# Side-chain recognition between a nanobody and a streptococcal surface protein

The starting design was a 118-residue nanobody modelled against a helical, lysine-rich face of a surface anchored protein from Streptococcus. Every structure and effect on binding described here came from computation, not experiment.

Target sequence: MSLQIKLKKLAKELSKLLKDSNLETVDKDVLENSQKELQKAVLFLADEKGSEHTEAEVIDNLKEVIAKLKANA

Starting nanobody: EVKLVESGGGLVQPGGSLRLSCAASGFTFSDYDMGWYRQTPGKQRDLVADISTTDIELYGDSVKGRFTISRDNTKNTVYLQMNSLKPEDTAVYYCAALDDDTDLPIYWGQGTQVTVSS

Computed backbone of the complex, before any changes:
Amino acid sequence: MSLQIKLKKLAKELSKLLKDSNLETVDKDVLENSQKELQKAVLFLADEKGSEHTEAEVIDNLKEVIAKLKANA
Amino acid sequence: EVKLVESGGGLVQPGGSLRLSCAASGFTFSDYDMGWYRQTPGKQRDLVADISTTDIELYGDSVKGRFTISRDNTKNTVYLQMNSLKPEDTAVYYCAALDDDTDLPIYWGQGTQVTVSS
């Protein structure tokens, strides 16, 4: 599985969590960072060459915010 | 019965545009990731683009910046806008519904021919 496919799967998971989950109990900082990291992933998928981040960095950040959302939700 | 029906294919000159549509029925469209694949004779079907239930898009490297996938859940339809077409884009284009767990196609349309020729 390519890193781009893995990135897309993580972005899809995060997007579903932000849309479907009850987020009232989640810290605002965690929510803001989750939305920021999702936007980075979306932009990376659209234009990999224009990103200031590596694919591995974006993947690792998505995993981190997903874990924090699941722990706080 | 699940049905995926592609339309919008045809013959176009290099540099031209086409818009493909795929009308879906027989399943809850908004629950499925949708994709476009293409196939030339003697080769496997290749991913062109897919779009998730939350509108996350993925494109094959050869079409990024030229093709745009979109979906309209009120019309049970997925689209592929194809701009700046090249002869290399000549293929049969297939609509697919993707399995949520594997992200691999589980339902296929009949295909529509796109031919890019001077």

Residues are numbered sequentially along each chain, not by an antibody convention.

The nanobody met the target's lysines with aspartates from all three complementarity-determining regions (CDRs). Asp33 of CDR1 formed salt bridges with Lys8 and Lys12, and Asp50 of CDR2 with Lys8. In CDR3, Asp100 paired with Lys12 and Lys16, while Asp103 paired with Lys12 and lay against Lys9.

CDR2 also supplied uncharged contacts. Ser52 rested on target Lys12, Thr54 hydrogen-bonded to Ser15 and touched Lys16, Ile56 covered Ala11 and Ser15, and Leu58 lay across Gln4 and Lys8. Each variant was compared with the parent sequence, meaning the best design up to that point.

## S52A+P105V

Variant S52A+P105V behaved in the model as a compromised binder. Binder Ser52 had rested on target Lys12, whereas Pro105 in CDR3 had no lasting contact, and the variant could not be placed reliably. Losing the serine hydroxyl or the proline's backbone restraint could have been responsible, but the two were not separated.

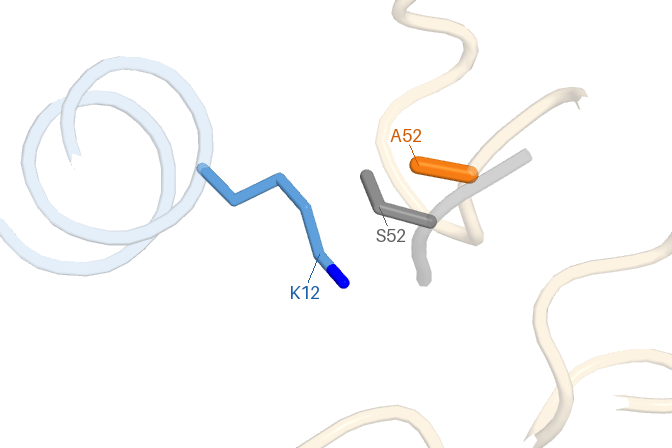
S52A beside target Lys12, with the old side chain in gray, the new one in orange and target residues in blue. Dashes in these pictures mark polar contacts in a single prediction; the discussion ignores those that don't recur across predictions.

## T53I+L58I

If T53I+L58I were made, binding would probably be compromised. In CDR2, Thr53 had only grazed target Lys16, while Leu58 lay on Gln4 and Lys8. No dependable binding geometry emerged. Isoleucine branches closer to the backbone than leucine and may have fitted position 58 poorly, although neither mutation was tested alone.

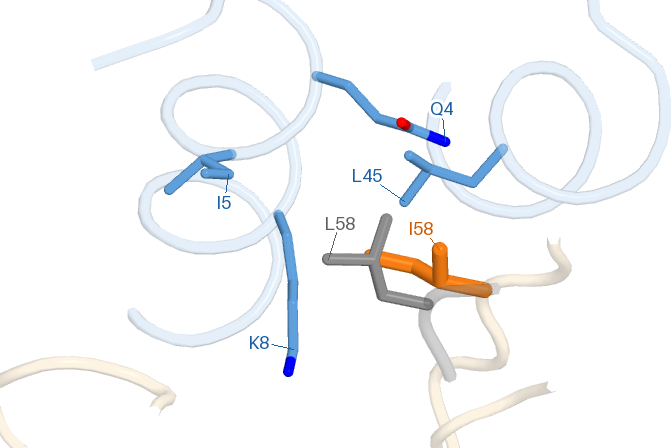
L58I with target Gln4, Ile5, Lys8 and Leu45.

## D33W

D33W was evaluated for its effect on binding, and the prediction was unfavorable. Binder Asp33 had bridged target Lys8 and Lys12, and with tryptophan there the nanobody's placement became uncertain. A bulky, neutral indole was presumably a poor substitute for a compact carboxylate between positive charges.

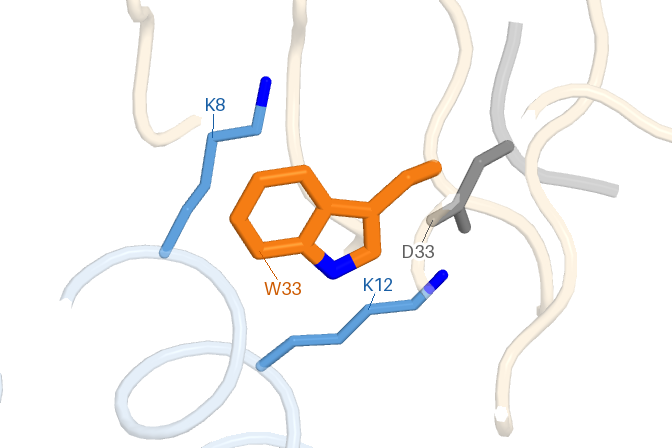
D33W with target Lys8 and Lys12.

## L104E

Variant L104E was predicted to be an improved binder and became the parent sequence. Neither leucine nor glutamate at this CDR3 position made a persistent contact with the target, so contacts did not explain the gain. Extra negative charge may have complemented the lysine-rich face from a distance.

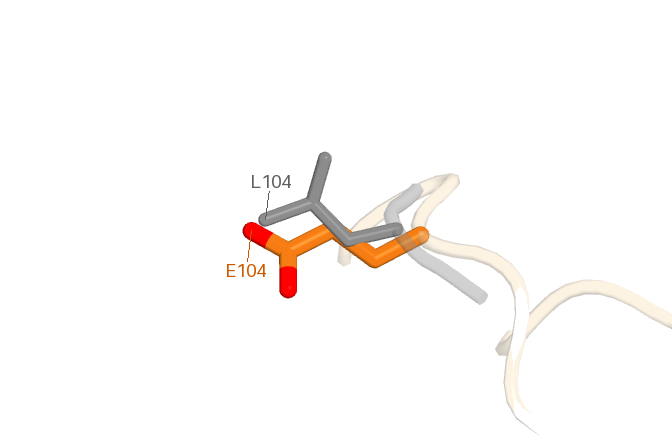
L104E, with no target residue near enough to be drawn.

## T54V

With T54V, binding would probably be weakened. Binder Thr54 had hydrogen-bonded to target Ser15, and the variant gave no well-defined complex. Valine has nearly the shape of threonine but carries a methyl in place of the hydroxyl, which suggested that the polar group mattered here.

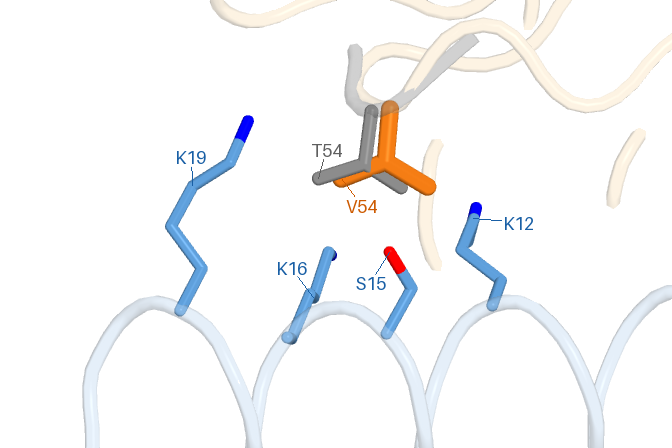
T54V with target Lys12, Ser15, Lys16 and Lys19.

## T102W

For T102W, the computed effect on binding was strongly unfavorable. Thr102 in CDR3 had merely brushed target Lys9, too little to explain so large a change, and the variant could not be positioned with confidence. Tryptophan may have disturbed the loop that presented binder Asp100 and Asp103.

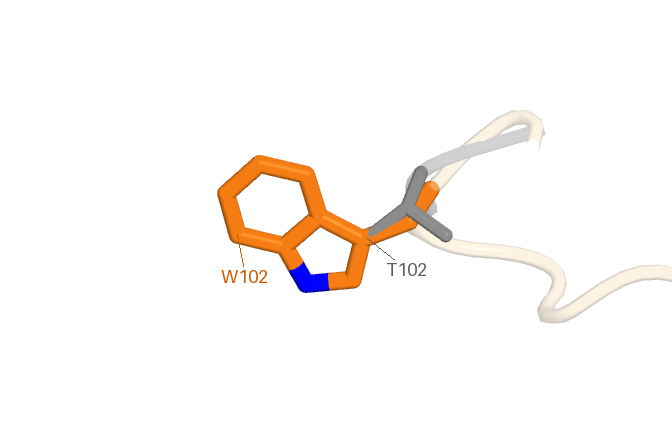
T102W, with no target residue close enough to appear.

## T53I+E57A

Variant T53I+E57A behaved computationally as an improved binder, and both mutations were carried forward. Binder Ile53 packed against target Lys16, which threonine had scarcely reached. Position 57 remained in marginal contact with target Leu45, and binder Tyr59 gained a contact with Ala46.

The hydrocarbon stem of a lysine offers a plausible seat for isoleucine, but removal of Glu57 may also have contributed. The result pointed toward L58I as the liability in the earlier pair, though the parent sequence had since changed.

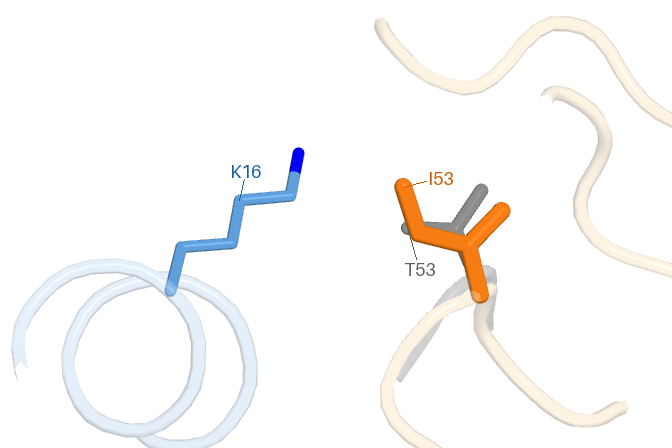
T53I beside target Lys16.

## I56T+L58V

If I56T+L58V were made, binding would probably be severely compromised. Binder Ile56 had covered target Ala11, Lys12 and Ser15, and Leu58 had met Gln4 and Lys8. The variant had no reliable placement. Both mutations removed nonpolar surface from CDR2, a possible cause that this pair could not assign to either position.

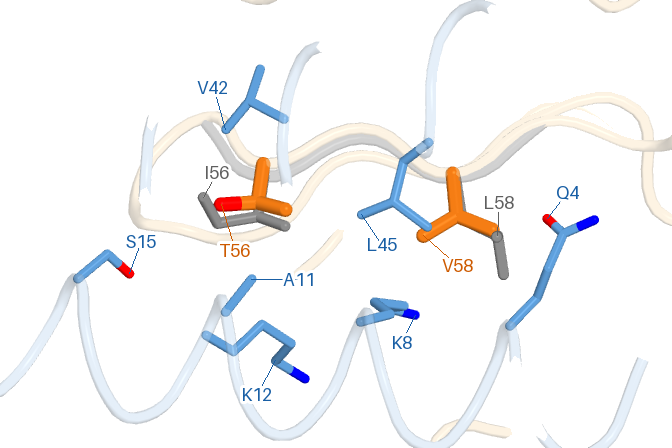
I56T+L58V laid onto the parent's pose, with target residues including Gln4, Lys8, Ala11, Lys12 and Ser15.

## T54D

The predicted verdict on T54D was strongly unfavorable. Binder Asp54 kept the hydrogen bond to target Ser15 and added a salt bridge with Lys19, but Ile53 lost its packing on target Lys16 and Ile56 its packing on Ser15. The new ion pair apparently could not repay the disturbed packing and the cost of stripping water from a carboxylate.

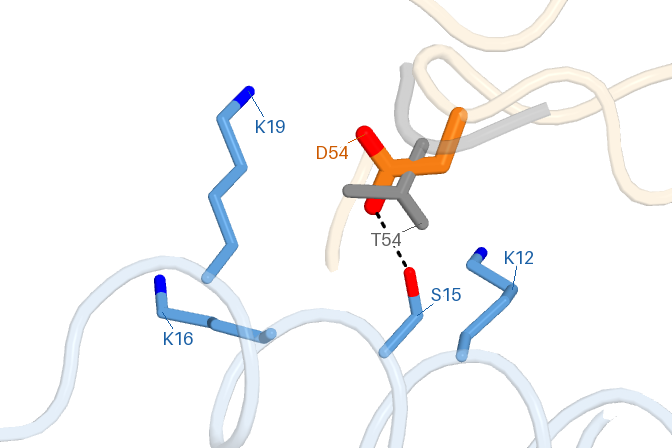
T54D with target Lys12, Ser15, Lys16 and Lys19.

## S52N

Variant S52N was modelled as a greatly compromised binder. Binder Ser52 had sat against target Lys12, and no trustworthy arrangement was found with asparagine. Since both residues are polar and neutral, the likeliest difficulty was lack of room for the larger amide.

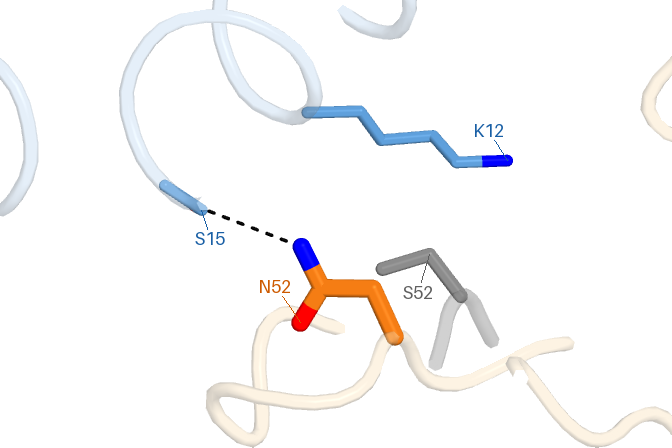
S52N with target Lys12 and Ser15.

## L58A

If L58A were made, binding would probably be improved, and this variant became the parent sequence. Binder Ala58 still touched target Lys8 but gave up leucine's contact with Gln4, which instead formed a hydrogen bond with the backbone of binder Tyr59. Trimming an imperfectly fitted side chain may have let the main chain approach the target.

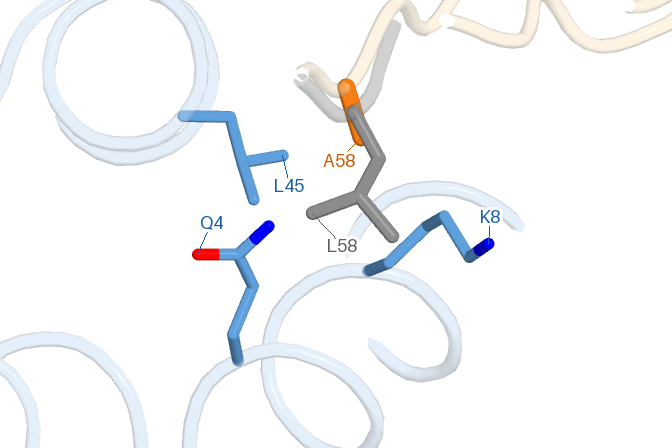
L58A with target Gln4, Lys8 and Leu45.

## S52E

S52E was assessed for its effect on binding, and the prediction was strongly unfavorable. Binder Ser52 had adjoined target Lys12, in principle a partner for glutamate, yet the variant yielded no convincing complex. Together with S52N, this suggested that space mattered more than complementary charge at this position.

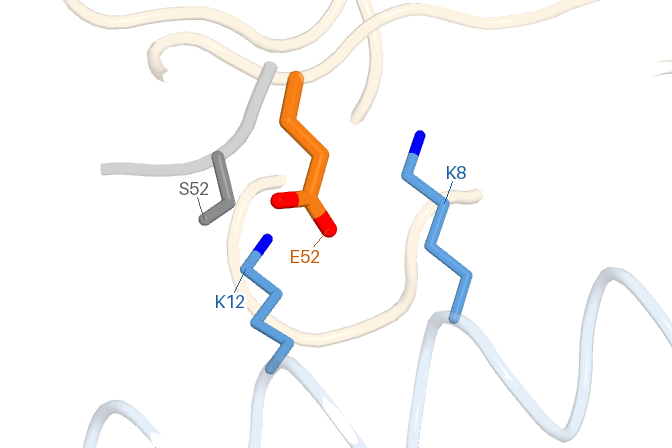
S52E with target Lys8 and Lys12.

## A58F

Variant A58F behaved in the calculations as an improved binder and was carried forward. Where alanine had reached only target Lys8, binder Phe58 lay against Gln4, Ile5, Lys8 and Leu45. The backbone hydrogen bond from binder Tyr59 to target Gln4 was lost, but the broader packing seemingly outweighed it.

Size alone did not account for this position, because alanine had outranked leucine. A flat ring may have matched a surface that the branched side chain covered awkwardly.

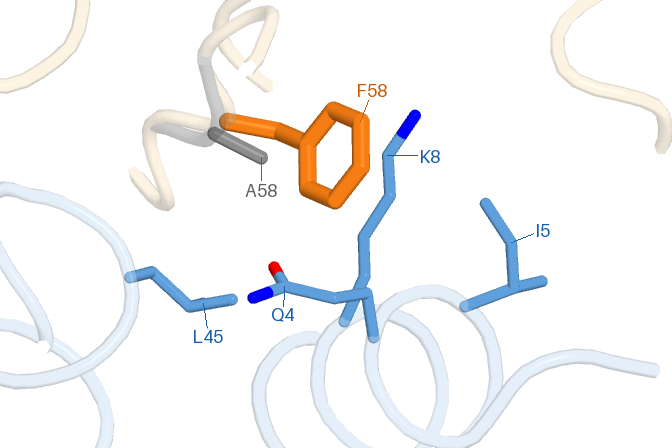
A58F with target Gln4, Ile5, Lys8 and Leu45.

## I56T

With I56T alone, binding would probably be much weaker. Binder Ile56 had packed over target Ala11, Lys12 and Ser15, and the threonine variant could not be seated reliably. A shorter, polar side chain probably failed to fill the space above the small Ala11. This mutation might therefore have sufficed to undermine I56T+L58V.

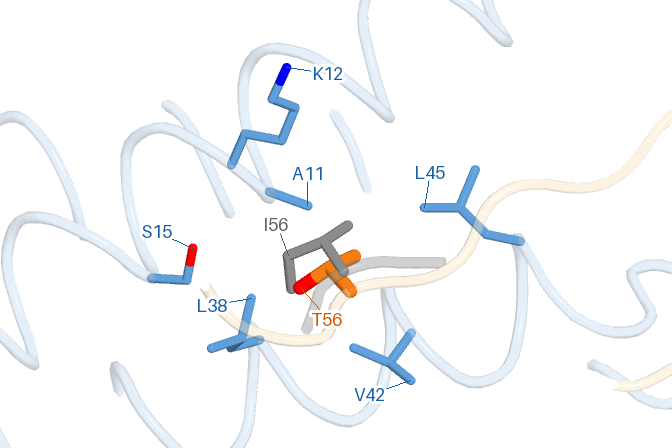
I56T laid onto the parent's pose, with target Ala11, Lys12, Ser15, Leu38, Val42 and Leu45.

## Y59I

For Y59I, the computed call was unfavorable. Ile59 in CDR2 retained tyrosine's contact with target Ala46 and added a main-chain hydrogen bond with Leu45, while framework Lys64 gained contacts with target Ala46 and Glu48. However, binder Thr54 no longer packed on target Ser15, nor Phe58 on Ile5. Gains at the edge of the site appeared to come at the expense of more valuable packing.

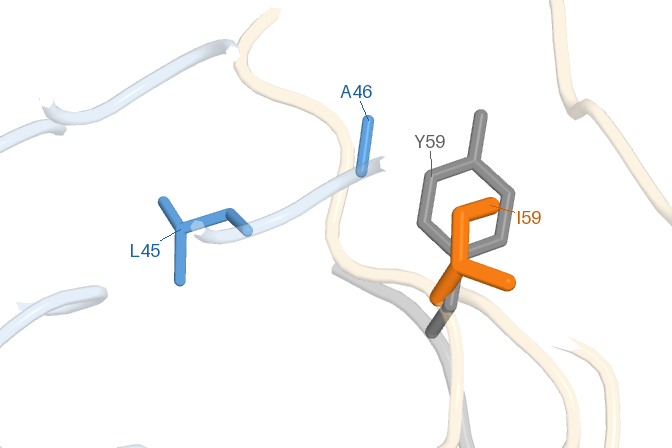
Y59I with target Leu45 and Ala46.

## D103W

Variant D103W was predicted to be a severely compromised binder. Asp103 in CDR3 had formed salt bridges with target Lys8 and Lys12, and the variant's binding mode was left unresolved. As with D33W, loss of charge and added bulk could both have contributed.

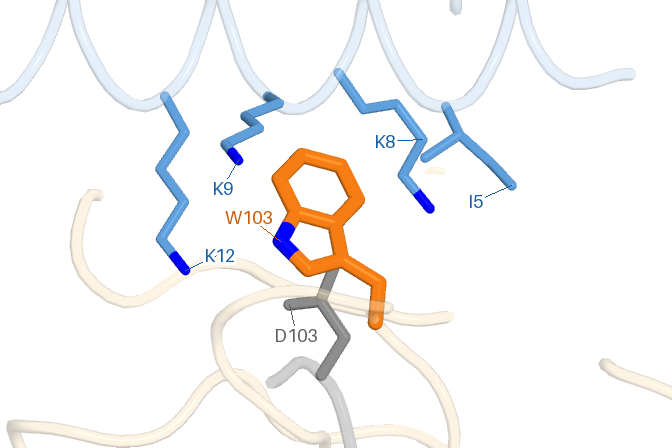
D103W with target Ile5, Lys8, Lys9 and Lys12.

## D50E

If D50E were made, binding would probably be greatly impaired. Binder Glu50 preserved the salt bridge to target Lys8, packed against it and also reached Lys12. Meanwhile, binder Asp100 lost its salt bridge and backbone hydrogen bond to Lys12, and Phe58 lost contact with target Ile5. An extra methylene thus seemed to redistribute the charge network at the expense of CDR3.

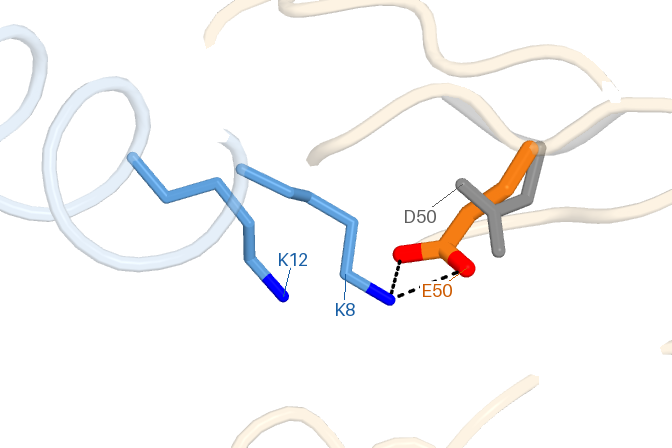
D50E with target Lys8 and Lys12.

## I56Y

The modelled effect of I56Y on binding was strongly unfavorable. Binder Tyr56 still touched target Ser15 but exchanged Ala11 and Lys12 for Leu38 and Val42. Binder Phe58 left target Gln4 and Ile5 and met Lys12, and Tyr59 lost Ala46. New salt bridges joined binder Asp33 to target Lys16 and Asp50 to Lys12. Such widespread changes suggested that the larger ring had pushed the nanobody into a poorer register.

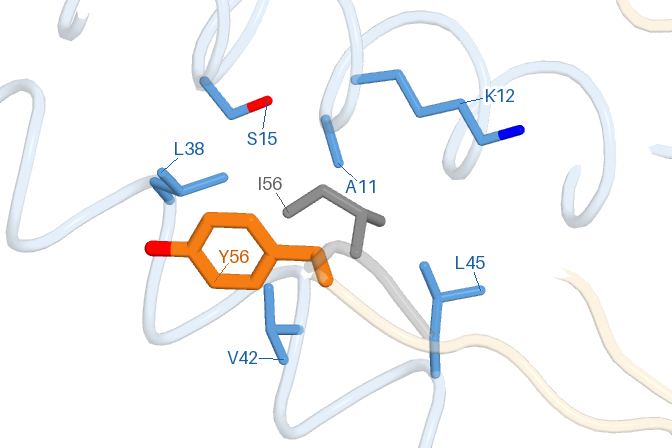
I56Y with target Ala11, Lys12, Ser15, Leu38, Val42 and Leu45.

## F58D

Variant F58D behaved in the model as a much poorer binder. Binder Phe58 had covered target Gln4, Ile5, Lys8 and Leu45, and no secure placement was obtained with aspartate. Despite the nearby lysine, a carboxylate was probably ill suited to the nonpolar surface of Ile5 and Leu45.

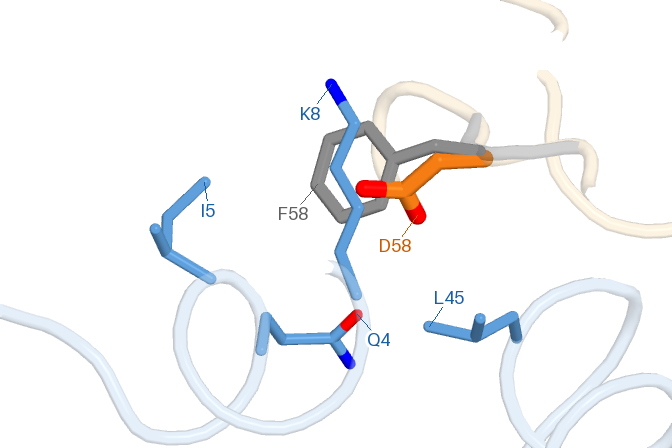
F58D laid onto the parent's pose, with target Gln4, Ile5, Lys8 and Leu45.

## The final design: T53I+E57A+L58F+L104E

The best design carried T53I+E57A+L58F+L104E, with position 58 reached by way of alanine. Its predicted binding was far better than that of the start, and its interface was modelled with confidence.

Final nanobody: EVKLVESGGGLVQPGGSLRLSCAASGFTFSDYDMGWYRQTPGKQRDLVADISITDIAFYGDSVKGRFTISRDNTKNTVYLQMNSLKPEDTAVYYCAALDDDTDEPIYWGQGTQVTVSS

The framework also took part in this complex. Binder Lys64 hydrogen-bonded to target Gln4 and paired with Glu48, and Gly65 made a main-chain hydrogen bond with target Ala46.

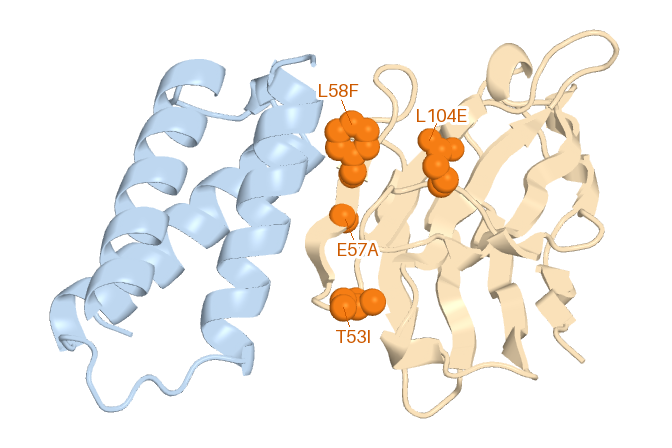
The whole final complex, with the target in pale blue, the binder in pale orange and side chains that differ from the start as orange spheres.

## What the target wants from a binder

The predictions favored short acidic side chains around target Lys8, Lys12 and Lys16, supplied by binder Asp33, Asp50, Asp100 and Asp103. Glutamate was preferred to leucine at position 104, even without a steady contact.

Along CDR2, they favored a small serine at 52 against target Lys12, a neutral hydroxyl at 54 for Ser15, isoleucine at 56 over Ala11, phenylalanine at 58 against Ile5 and Leu45, and tyrosine at 59 beside Ala46. Isoleucine at 53 and alanine at 57 were supported only as a pair.

They disfavored tryptophan at binder positions 33, 102 and 103, longer side chains at 50 and 52, valine at 54, and either threonine or tyrosine at 56. Acids at 52, 54 and 58 all fared badly despite neighboring lysines. On this positively charged face, added negative charge was favored only where it left the close packing of CDR2 intact.